Side-chain swaps in a minibinder designed against bacterial chorismate mutase

Target sequence, bacterial chorismate mutase (possibly one domain of it): MPTRALRGAITCDADSKDEILSRTAQVLTELFARNHIGNDCITSIFFTATADLTAVAPAAGARAFGLTDVPLLCAQEMAVAGSLPRCIRVMLHFDCDLARSELNHVFLRDATALRPDLSEPGDEL

Starting sequence of the 94-residue minibinder: GELEEMSKAFKELEEVVEELKKKVGDKPLSEKEKRKFKQYAFFRKTYEELYPPAKKLNKDDDDDDFKVLNLYAKFFKLRIEKVIKKIEKLLASQ

The two are predicted to dock like this:
């Protein structure tokens, strides 16, 4: 069973603990549900947050969902001028039988602008 | 709370999946039916992994773990409800 990678991204309305945790939960839930990912298949999850998000690390809530034995890392996203603000990005590595073209990457809210070709109706809301 | 609402949605999902199983019987599954049974298996596994530990958390605590668990439950419930509607459409079709 090969290892595959999934990308996810979502934006926050504000730099607050509740907003960051809520949007992280939202994008992780969609990544798991659209790709049928069980916790036992996950190798690692890497998060970035743009510099304007400082209230809490996105990974802070992962423990409650049973990801305590999954390697997690949070980093600051590169500060590139003109890039999308208040954005949480996710890179997830896991084992699955799907071809790379069958994976469902998830870009939500304003982050749909990063990959509009991969968006479903309603993802921008 | 959100955990109880997610549990209710999951139980409704079980009911409509059982109805779909009865309608299909021993016939070969369509691709849409295969996808719905695969989605149900995922939600069942997720519910079983999430719900029992969640019931053990202290509800009187402002613990971030409890807050985040309720957020996950909220979003899983929303996805389950979409799948229920799709299964109901399959049950209504000939």
């Amino acid at each position: 069973m090969p290892t595959r990678a999934l990308r996810g991204a979502i934006t926050c309305d504000a730099d607050s603990k509740d907003e960051i945790l809520s949007r992280t939960a939202q994008v992780l839930t969609e990544l798991f549900a659209r790709n049928h990912i069980g916790n036992d298949c996950i190798t690692s999850i890497f998060f970035t947050a743009t510099a304007d998000l400082t209230a809490v690390a996105p990974a802070a809530g992962a423990r409650a969902f049973g990801l305590t034995d999954v390697p997690l890392l949070c980093a600051q996203e590169m500060a590139v001028a003109g890039s999308l603000p208040r954005c949480i990005r996710v890179m997830l590595h896991f084992d699955c039988d799907l071809a790379r073209s069958e994976l469902n990457h998830v870009f939500l809210r304003d982050a749909t602008a990063l990959r509009p070709d991969l968006s479903e109706p309603g993802d921008e809301l | 709370g959100e955990l109880e609402e997610m549990s209710k949605a999951f139980k409704e999902l079980e009911e409509v999946v059982e109805e779909l199983k009865k309608k299909v019987g021993d016939k070969p599954l369509s691709e849409k039916e295969k996808r719905k049974f695969k989605q149900y298996a995922f939600f069942r596994k997720t519910y079983e992994e999430l719900y029992p530990p969640a019931k053990k958390l202290n509800k009187d605590d402002d613990d971030d773990d409890f807050k985040v668990l309720n957020l996950y439950a909220k979003f899983f419930k929303l996805r389950i409800e979409k799948v229920i509607k799709k299964i109901e459409k399959l049950l209504a079709s000939q």

The site ran along a target helix carrying Lys17, Ala25, Thr29, Glu30 and Ala33, continued through the loop at His36 to Asp40, and included a helical patch around Ala64 and Phe65. The binder's second helix lay over the loop and reached Phe65, while its third helix covered the rest. All structures and rankings here were computed, and none was measured in an assay. Each mutant was made from the best design so far, the current lead, and compared with it.

The first mutant combined Phe42Val and Phe75Leu. Binder Phe42 had rested against target Phe32, Ala33, His36 and Ile37, and binder Phe75 against target Ala25, Gln26 and Thr29. The mutant ranked far lower and could not be placed reliably on the target. Smaller aliphatic side chains probably covered less surface than the rings, although the loss could not be assigned to either swap.

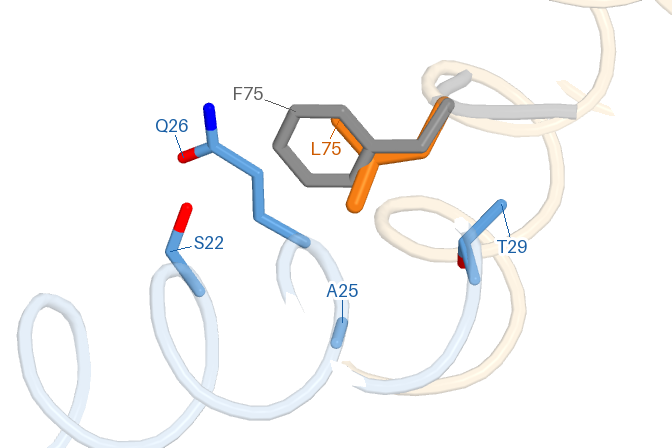
Phe75Leu overlaid on the earlier pose, with the old side chain in gray, the new one in orange, and target Ser22, Ala25, Gln26 and Thr29 in blue. Only one of the repeated predictions is pictured each time, with dashes for its possible hydrogen bonds; the text follows the consensus of the predictions, so the two can differ.

Arg79Tyr replaced a third-helix arginine that formed a salt bridge with target Glu30 while lying near the like-charged target Arg34. It ranked lower, and its binding pose was uncertain. Tyrosine removed both the attraction and the possible repulsion, and apparently offered too little in return.

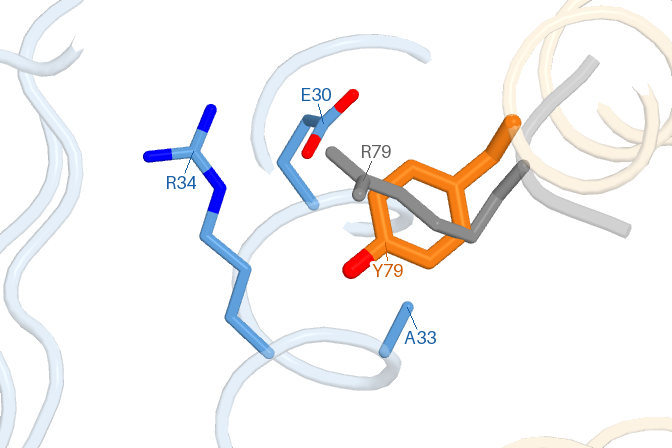
Arg79Tyr beside target Glu30, Ala33 and Arg34.

Asp65Ser was next paired with Arg79Met. Binder Asp65 had only grazed target Arg63 and Ala64, whereas Arg79 held the bridge to Glu30. This pair ranked far lower, with no dependable placement. Methionine cannot form that bridge, which may have mattered, but a contribution from the serine could not be excluded.

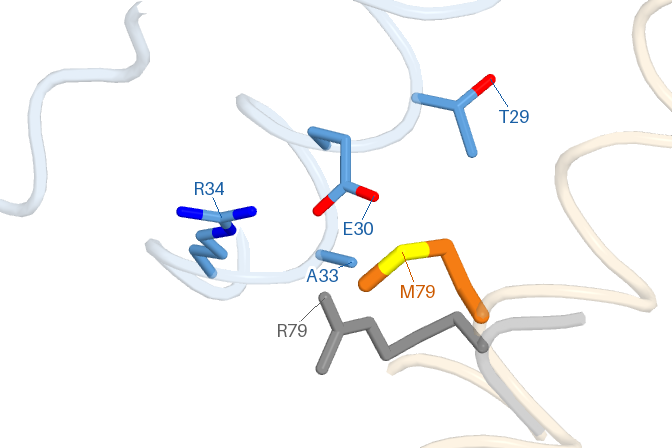
Arg79Met with target Thr29, Glu30, Ala33 and Arg34.

Phe75Asn put a small amide in place of the ring covering target Ala25, Gln26 and Thr29. The result was a far lower rank and an unresolved binding mode. Although glutamine and threonine are polar, their carbon atoms offer a nonpolar surface beside the alanine, and asparagine was probably too short and too polar to cover it.

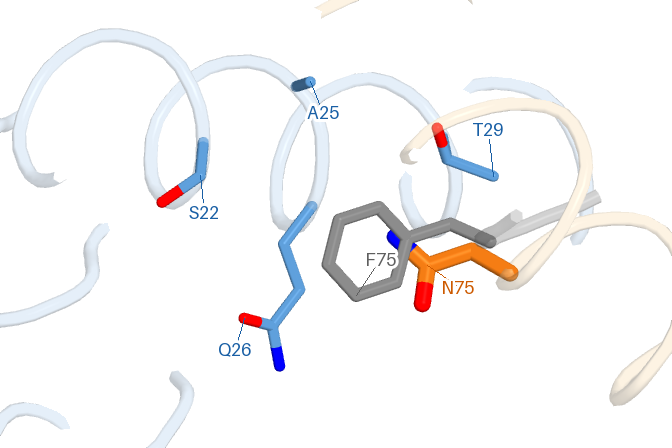
Phe75Asn facing target Ser22, Ala25, Gln26 and Thr29.

Tyr72Leu changed a third-helix residue that sat against target Ala25, Leu28 and Phe65. The mutant fell far below the current lead, and its position on the target was in doubt. Leucine kept a hydrophobic side chain there, so the likely deficit was the reach and flat face of an aromatic ring.

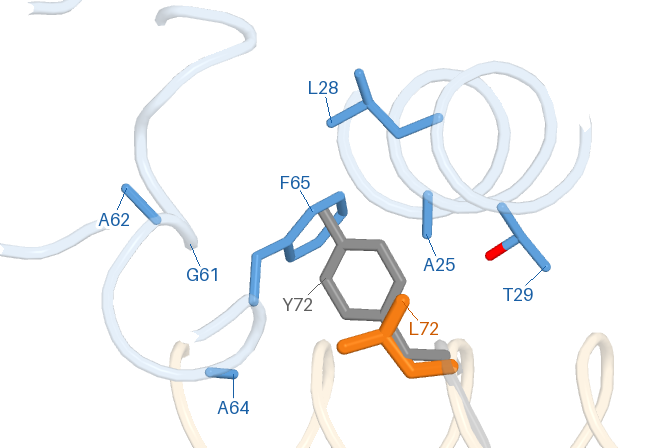
Tyr72Leu among target residues including Ala25, Leu28, Thr29 and Phe65.

Phe42His and Lys45His were introduced together in the second helix, where Phe42 met the target patch from Phe32 to Ile37 and Lys45 formed a salt bridge with target Asp40. They ranked far lower, leaving no trustworthy model of the complex. Histidine is more polar than phenylalanine and, unlike lysine, mostly uncharged at neutral pH, so either contact could have suffered.

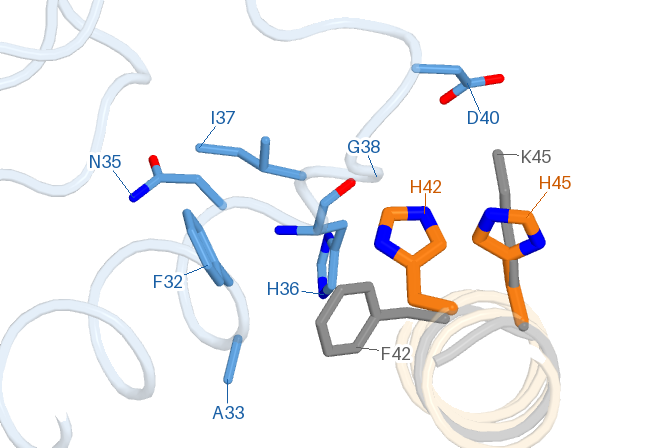
Phe42His and Lys45His overlaid on the earlier pose, near target Phe32, Ala33, His36, Ile37 and Asp40.

Phe42Asp, made alone, placed a carboxylate where the ring had touched target Phe32, Ala33, His36 and Ile37. This mutant ranked far lower and yielded no settled pose. A short, charged group would lose the ring's packing and be costly to strip of water against a largely nonpolar patch.

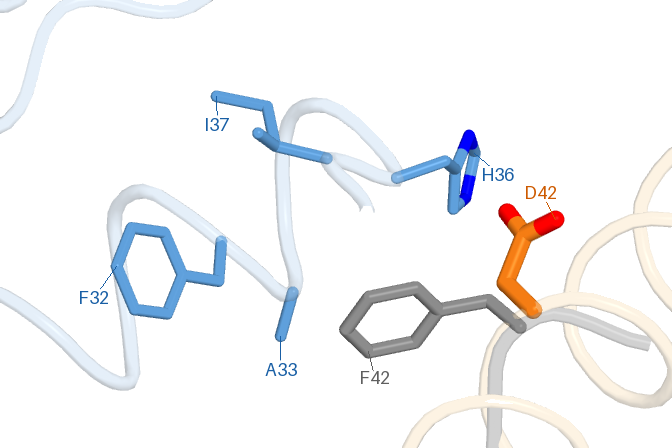
Phe42Asp overlaid on the earlier pose, with target Phe32, Ala33, His36 and Ile37.

Val68Asp was combined with Arg79Met. Binder Val68 had nestled against target Leu21, Gly61 and Ala64, and Arg79 had paired with Glu30. The combination ranked far lower, and its docking was unreliable. Charge at a nonpolar contact and loss of the salt bridge were both plausible causes, but methionine was never tested alone, so their shares remained unknown.

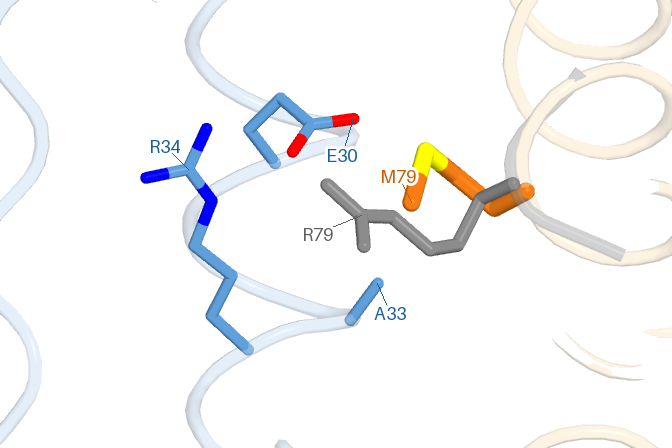
Arg79Met overlaid on the earlier pose, next to target Glu30, Ala33 and Arg34.

Leu50Tyr enlarged a second-helix residue that touched target Phe65. It ranked higher and became the current lead. The tyrosine lay against target Asn39 and hydrogen-bonded to it, in place of the leucine's contact with Phe65, while binder Phe43 gained a contact with target Ala33. A longer side chain with a polar tip appeared to suit this spot, where an amide was within reach.

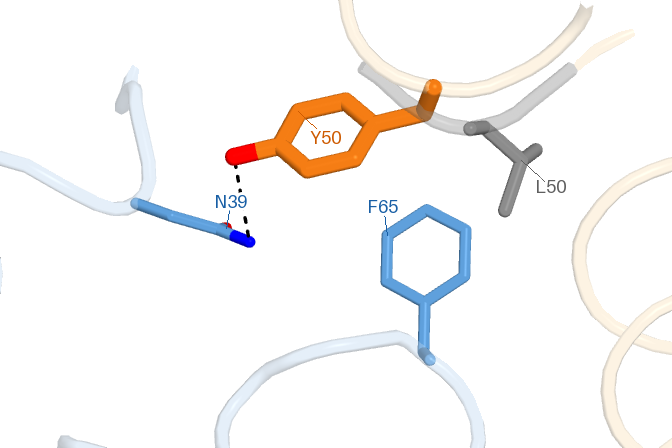
Leu50Tyr with target Asn39 and Phe65.

On the Tyr50 lead, Phe75Tyr added a hydroxyl to the ring lying over target Ala25, Gln26 and Thr29. The rank was essentially unchanged, and the swap was not kept. Tyrosine preserved those contacts and added a hydrogen bond to target Ser22. That bond may only have repaid the cost of taking the hydroxyl out of water.

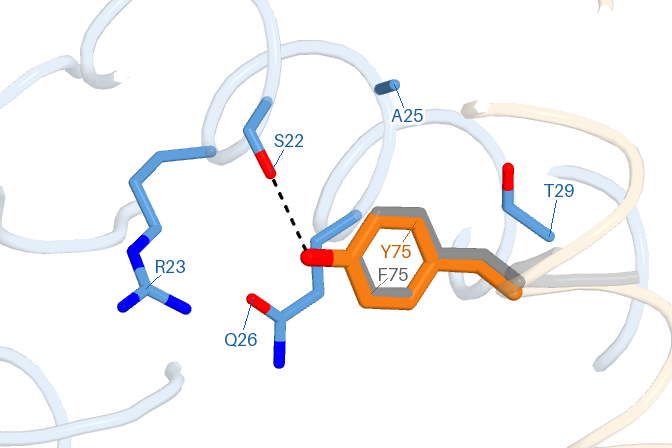
Phe75Tyr beside target Ser22, Ala25, Gln26 and Thr29.

Asp64Met replaced the third-helix aspartate that formed a salt bridge with target Lys17. The mutant ranked about level with the current lead, which stayed in place. Methionine lay against target Leu21 and Ala60 instead, suggesting that nonpolar contact roughly compensated for the lost charge pair.

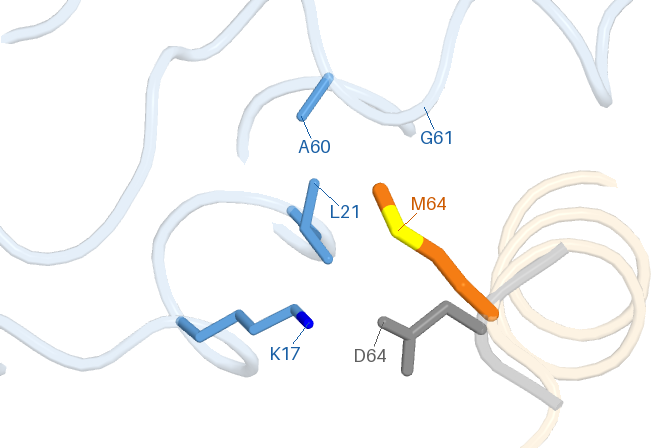
Asp64Met near target Lys17, Leu21, Ala60 and Gly61.

Phe42Asp was then made in the Tyr50 background, where the ring still met target Phe32, Ala33, His36 and Ile37. Its rank was again far lower, with the binder's placement unclear. Tyr50 evidently did not offset what was probably the same mismatch between a carboxylate and a nonpolar surface.

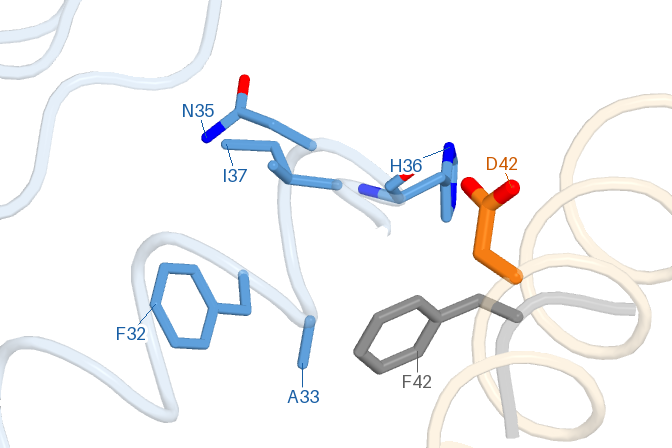
Phe42Asp overlaid on the earlier pose, facing target Phe32, Ala33, His36 and Ile37.

Arg79Lys exchanged one positive side chain for another. In the current lead, the arginine bridged to target Glu30 and Glu120, touched Ala33 and remained near Arg34. The mutant ranked far lower. Lysine lay against Glu30 and kept that bridge, still close to Arg34, but no longer met Glu120 or Ala33. Elsewhere, binder Gln39 lost target His36 and binder Phe43 lost target Ala33. Charge alone was therefore insufficient, and arginine's longer, broader end may have helped seat this part of the interface.

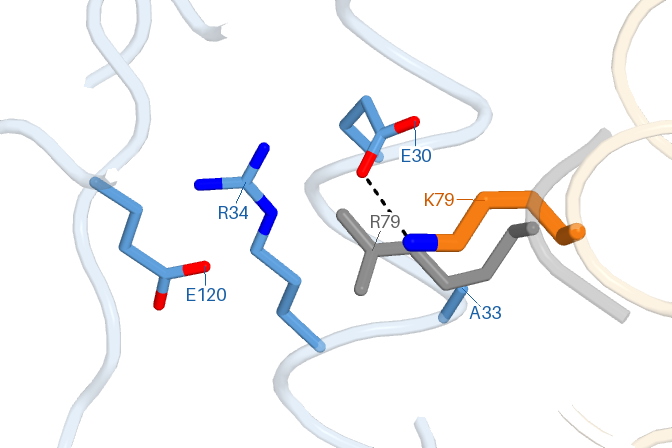
Arg79Lys with target Glu30, Ala33, Arg34 and Glu120.

Gln39Asp shortened a second-helix side chain resting on target His36 and gave it a negative charge. It ranked far higher and was carried forward with Tyr50. The aspartate hydrogen-bonded to His36. Binder Arg35 also came against His36 and hydrogen-bonded to the backbone of target Arg34, while binder Phe42 lost touch with target Ile37. A short hydrogen-bond acceptor probably matched the histidine better and allowed the neighboring part of the helix to engage.

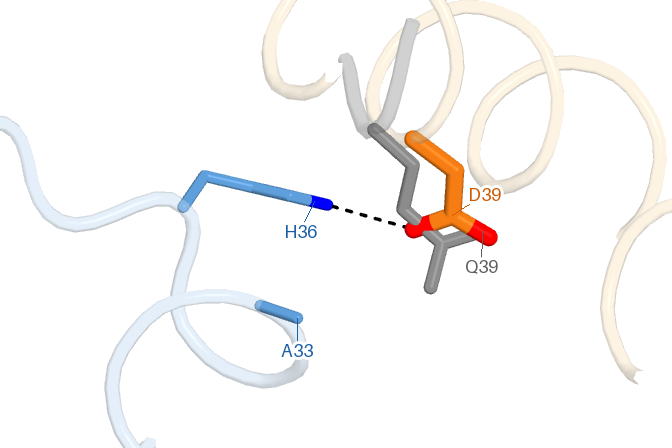
Gln39Asp beside target Ala33 and His36.

Tyr72Phe and Arg79Trp were made together on the Asp39 lead. Binder Tyr72 had contacted target Ala25, Leu28 and Phe65, while Arg79 had bridged to Glu30 and Glu120 near Arg34. The double mutant ranked higher, and both swaps entered the current lead. Phe72 kept the tyrosine's partners, and Trp79 lay on target Ala33 without the salt bridges. Binder Tyr50 picked up packing against target Asn39 and Gly66, and binder Val68 reached target Phe65, whereas binder Lys38 and Phe43 lost target His36 and Ala33, respectively.

Removing a hydroxyl from a nonpolar contact may have helped, as may setting a broad ring on Ala33 with no positive charge near Arg34. Neither swap was isolated, however. Since tyrosine at position 79 had ranked lower in the starting design, an uncharged ring there was not sufficient in itself.

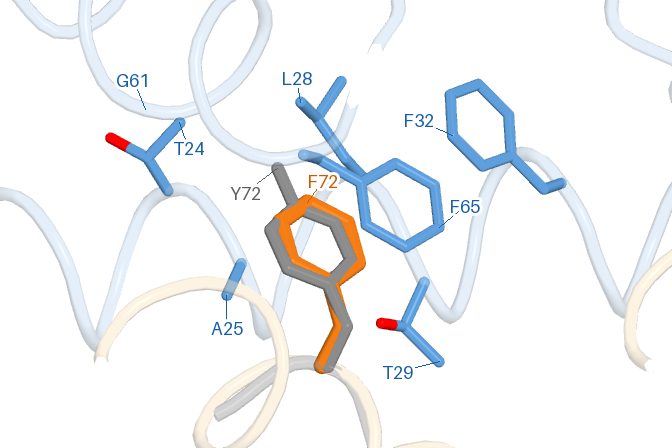
Tyr72Phe among target residues including Ala25, Leu28, Phe32 and Phe65.

Phe75Tyr was tested on the lead carrying Phe72 and Trp79, with the original ring still over target Ala25, Gln26 and Thr29. Here it ranked lower and was dropped. The tyrosine again kept those contacts and hydrogen-bonded to target Ser22, but binder Tyr50 lost target Gly66 and binder Val68 lost target Phe65. Accommodating the hydroxyl may have shifted the binder enough to cost contacts that the earlier lead had lacked, which would fit the neutral result in that background.

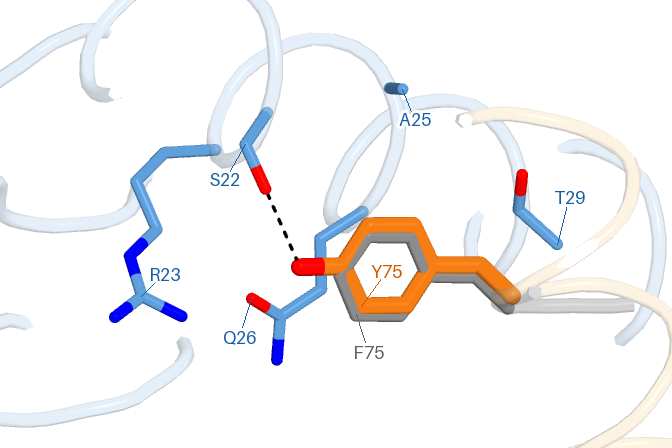
Phe75Tyr with target Ser22, Arg23, Ala25, Gln26 and Thr29.

Leu57Tyr was paired with Asp65Pro. Binder Leu57, in a loop, had no consistent contact with the target, and binder Asp65, in the third helix, rested against target Ala64. The mutant ranked lower, and neither swap was retained. Both new residues only brushed Ala64, and binder Val68 lost target Phe65. Proline may have altered the helix backbone near Val68, though the tyrosine could also have contributed.

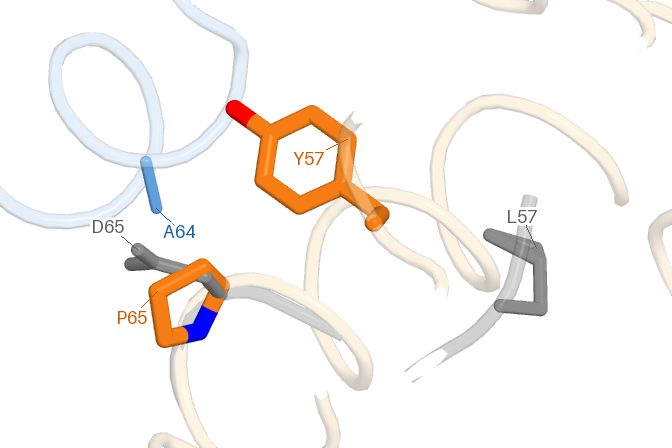
Leu57Tyr and Asp65Pro near target Ala64.

The best design overall carried Gln39Asp, Leu50Tyr, Tyr72Phe and Arg79Trp. It ranked far higher than the starting design, and its interface was predicted with confidence.

Final sequence: GELEEMSKAFKELEEVVEELKKKVGDKPLSEKEKRKFKDYAFFRKTYEEYYPPAKKLNKDDDDDDFKVLNLFAKFFKLWIEKVIKKIEKLLASQ

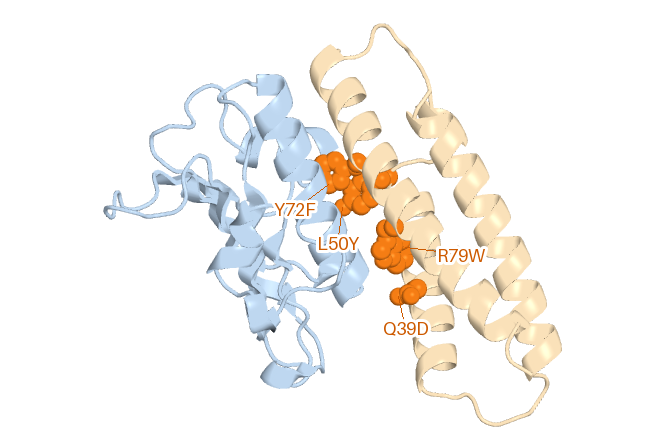
The final complex, with the target in pale blue, the binder in pale orange, and side chains that differ from the start as orange spheres.

For this target, the predictions favored an aromatic core of binder Phe42 on the patch from target Phe32 to Ile37, Phe72 against Ala25, Leu28 and Phe65, and Phe75 over Ala25, Gln26 and Thr29. Binder Val68 added a small nonpolar contact beside target Gly61, Ala64 and Phe65. Around this core, they favored aspartate at binder position 39, hydrogen-bonded to target His36 and accompanied by binder Arg35, and tyrosine at position 50, lying against target Asn39, Phe65 and Gly66 in the final model. Binder Lys45 kept its salt bridge to target Asp40 but was never varied alone, while position 64 accepted either aspartate or methionine. Position 79 was best served by tryptophan on target Ala33, at least alongside Phe72, and otherwise by arginine.

The predictions argued against smaller or charged replacements for the core rings, specifically aspartate at 42, leucine at 72 and asparagine at 75, and against lysine or tyrosine at 79. Aspartate at 68, methionine at 79 and proline at 65 were suspect, though seen only in combinations. They also favored leaving Phe75 without a hydroxyl, since the added hydrogen bond to target Ser22 never raised the rank.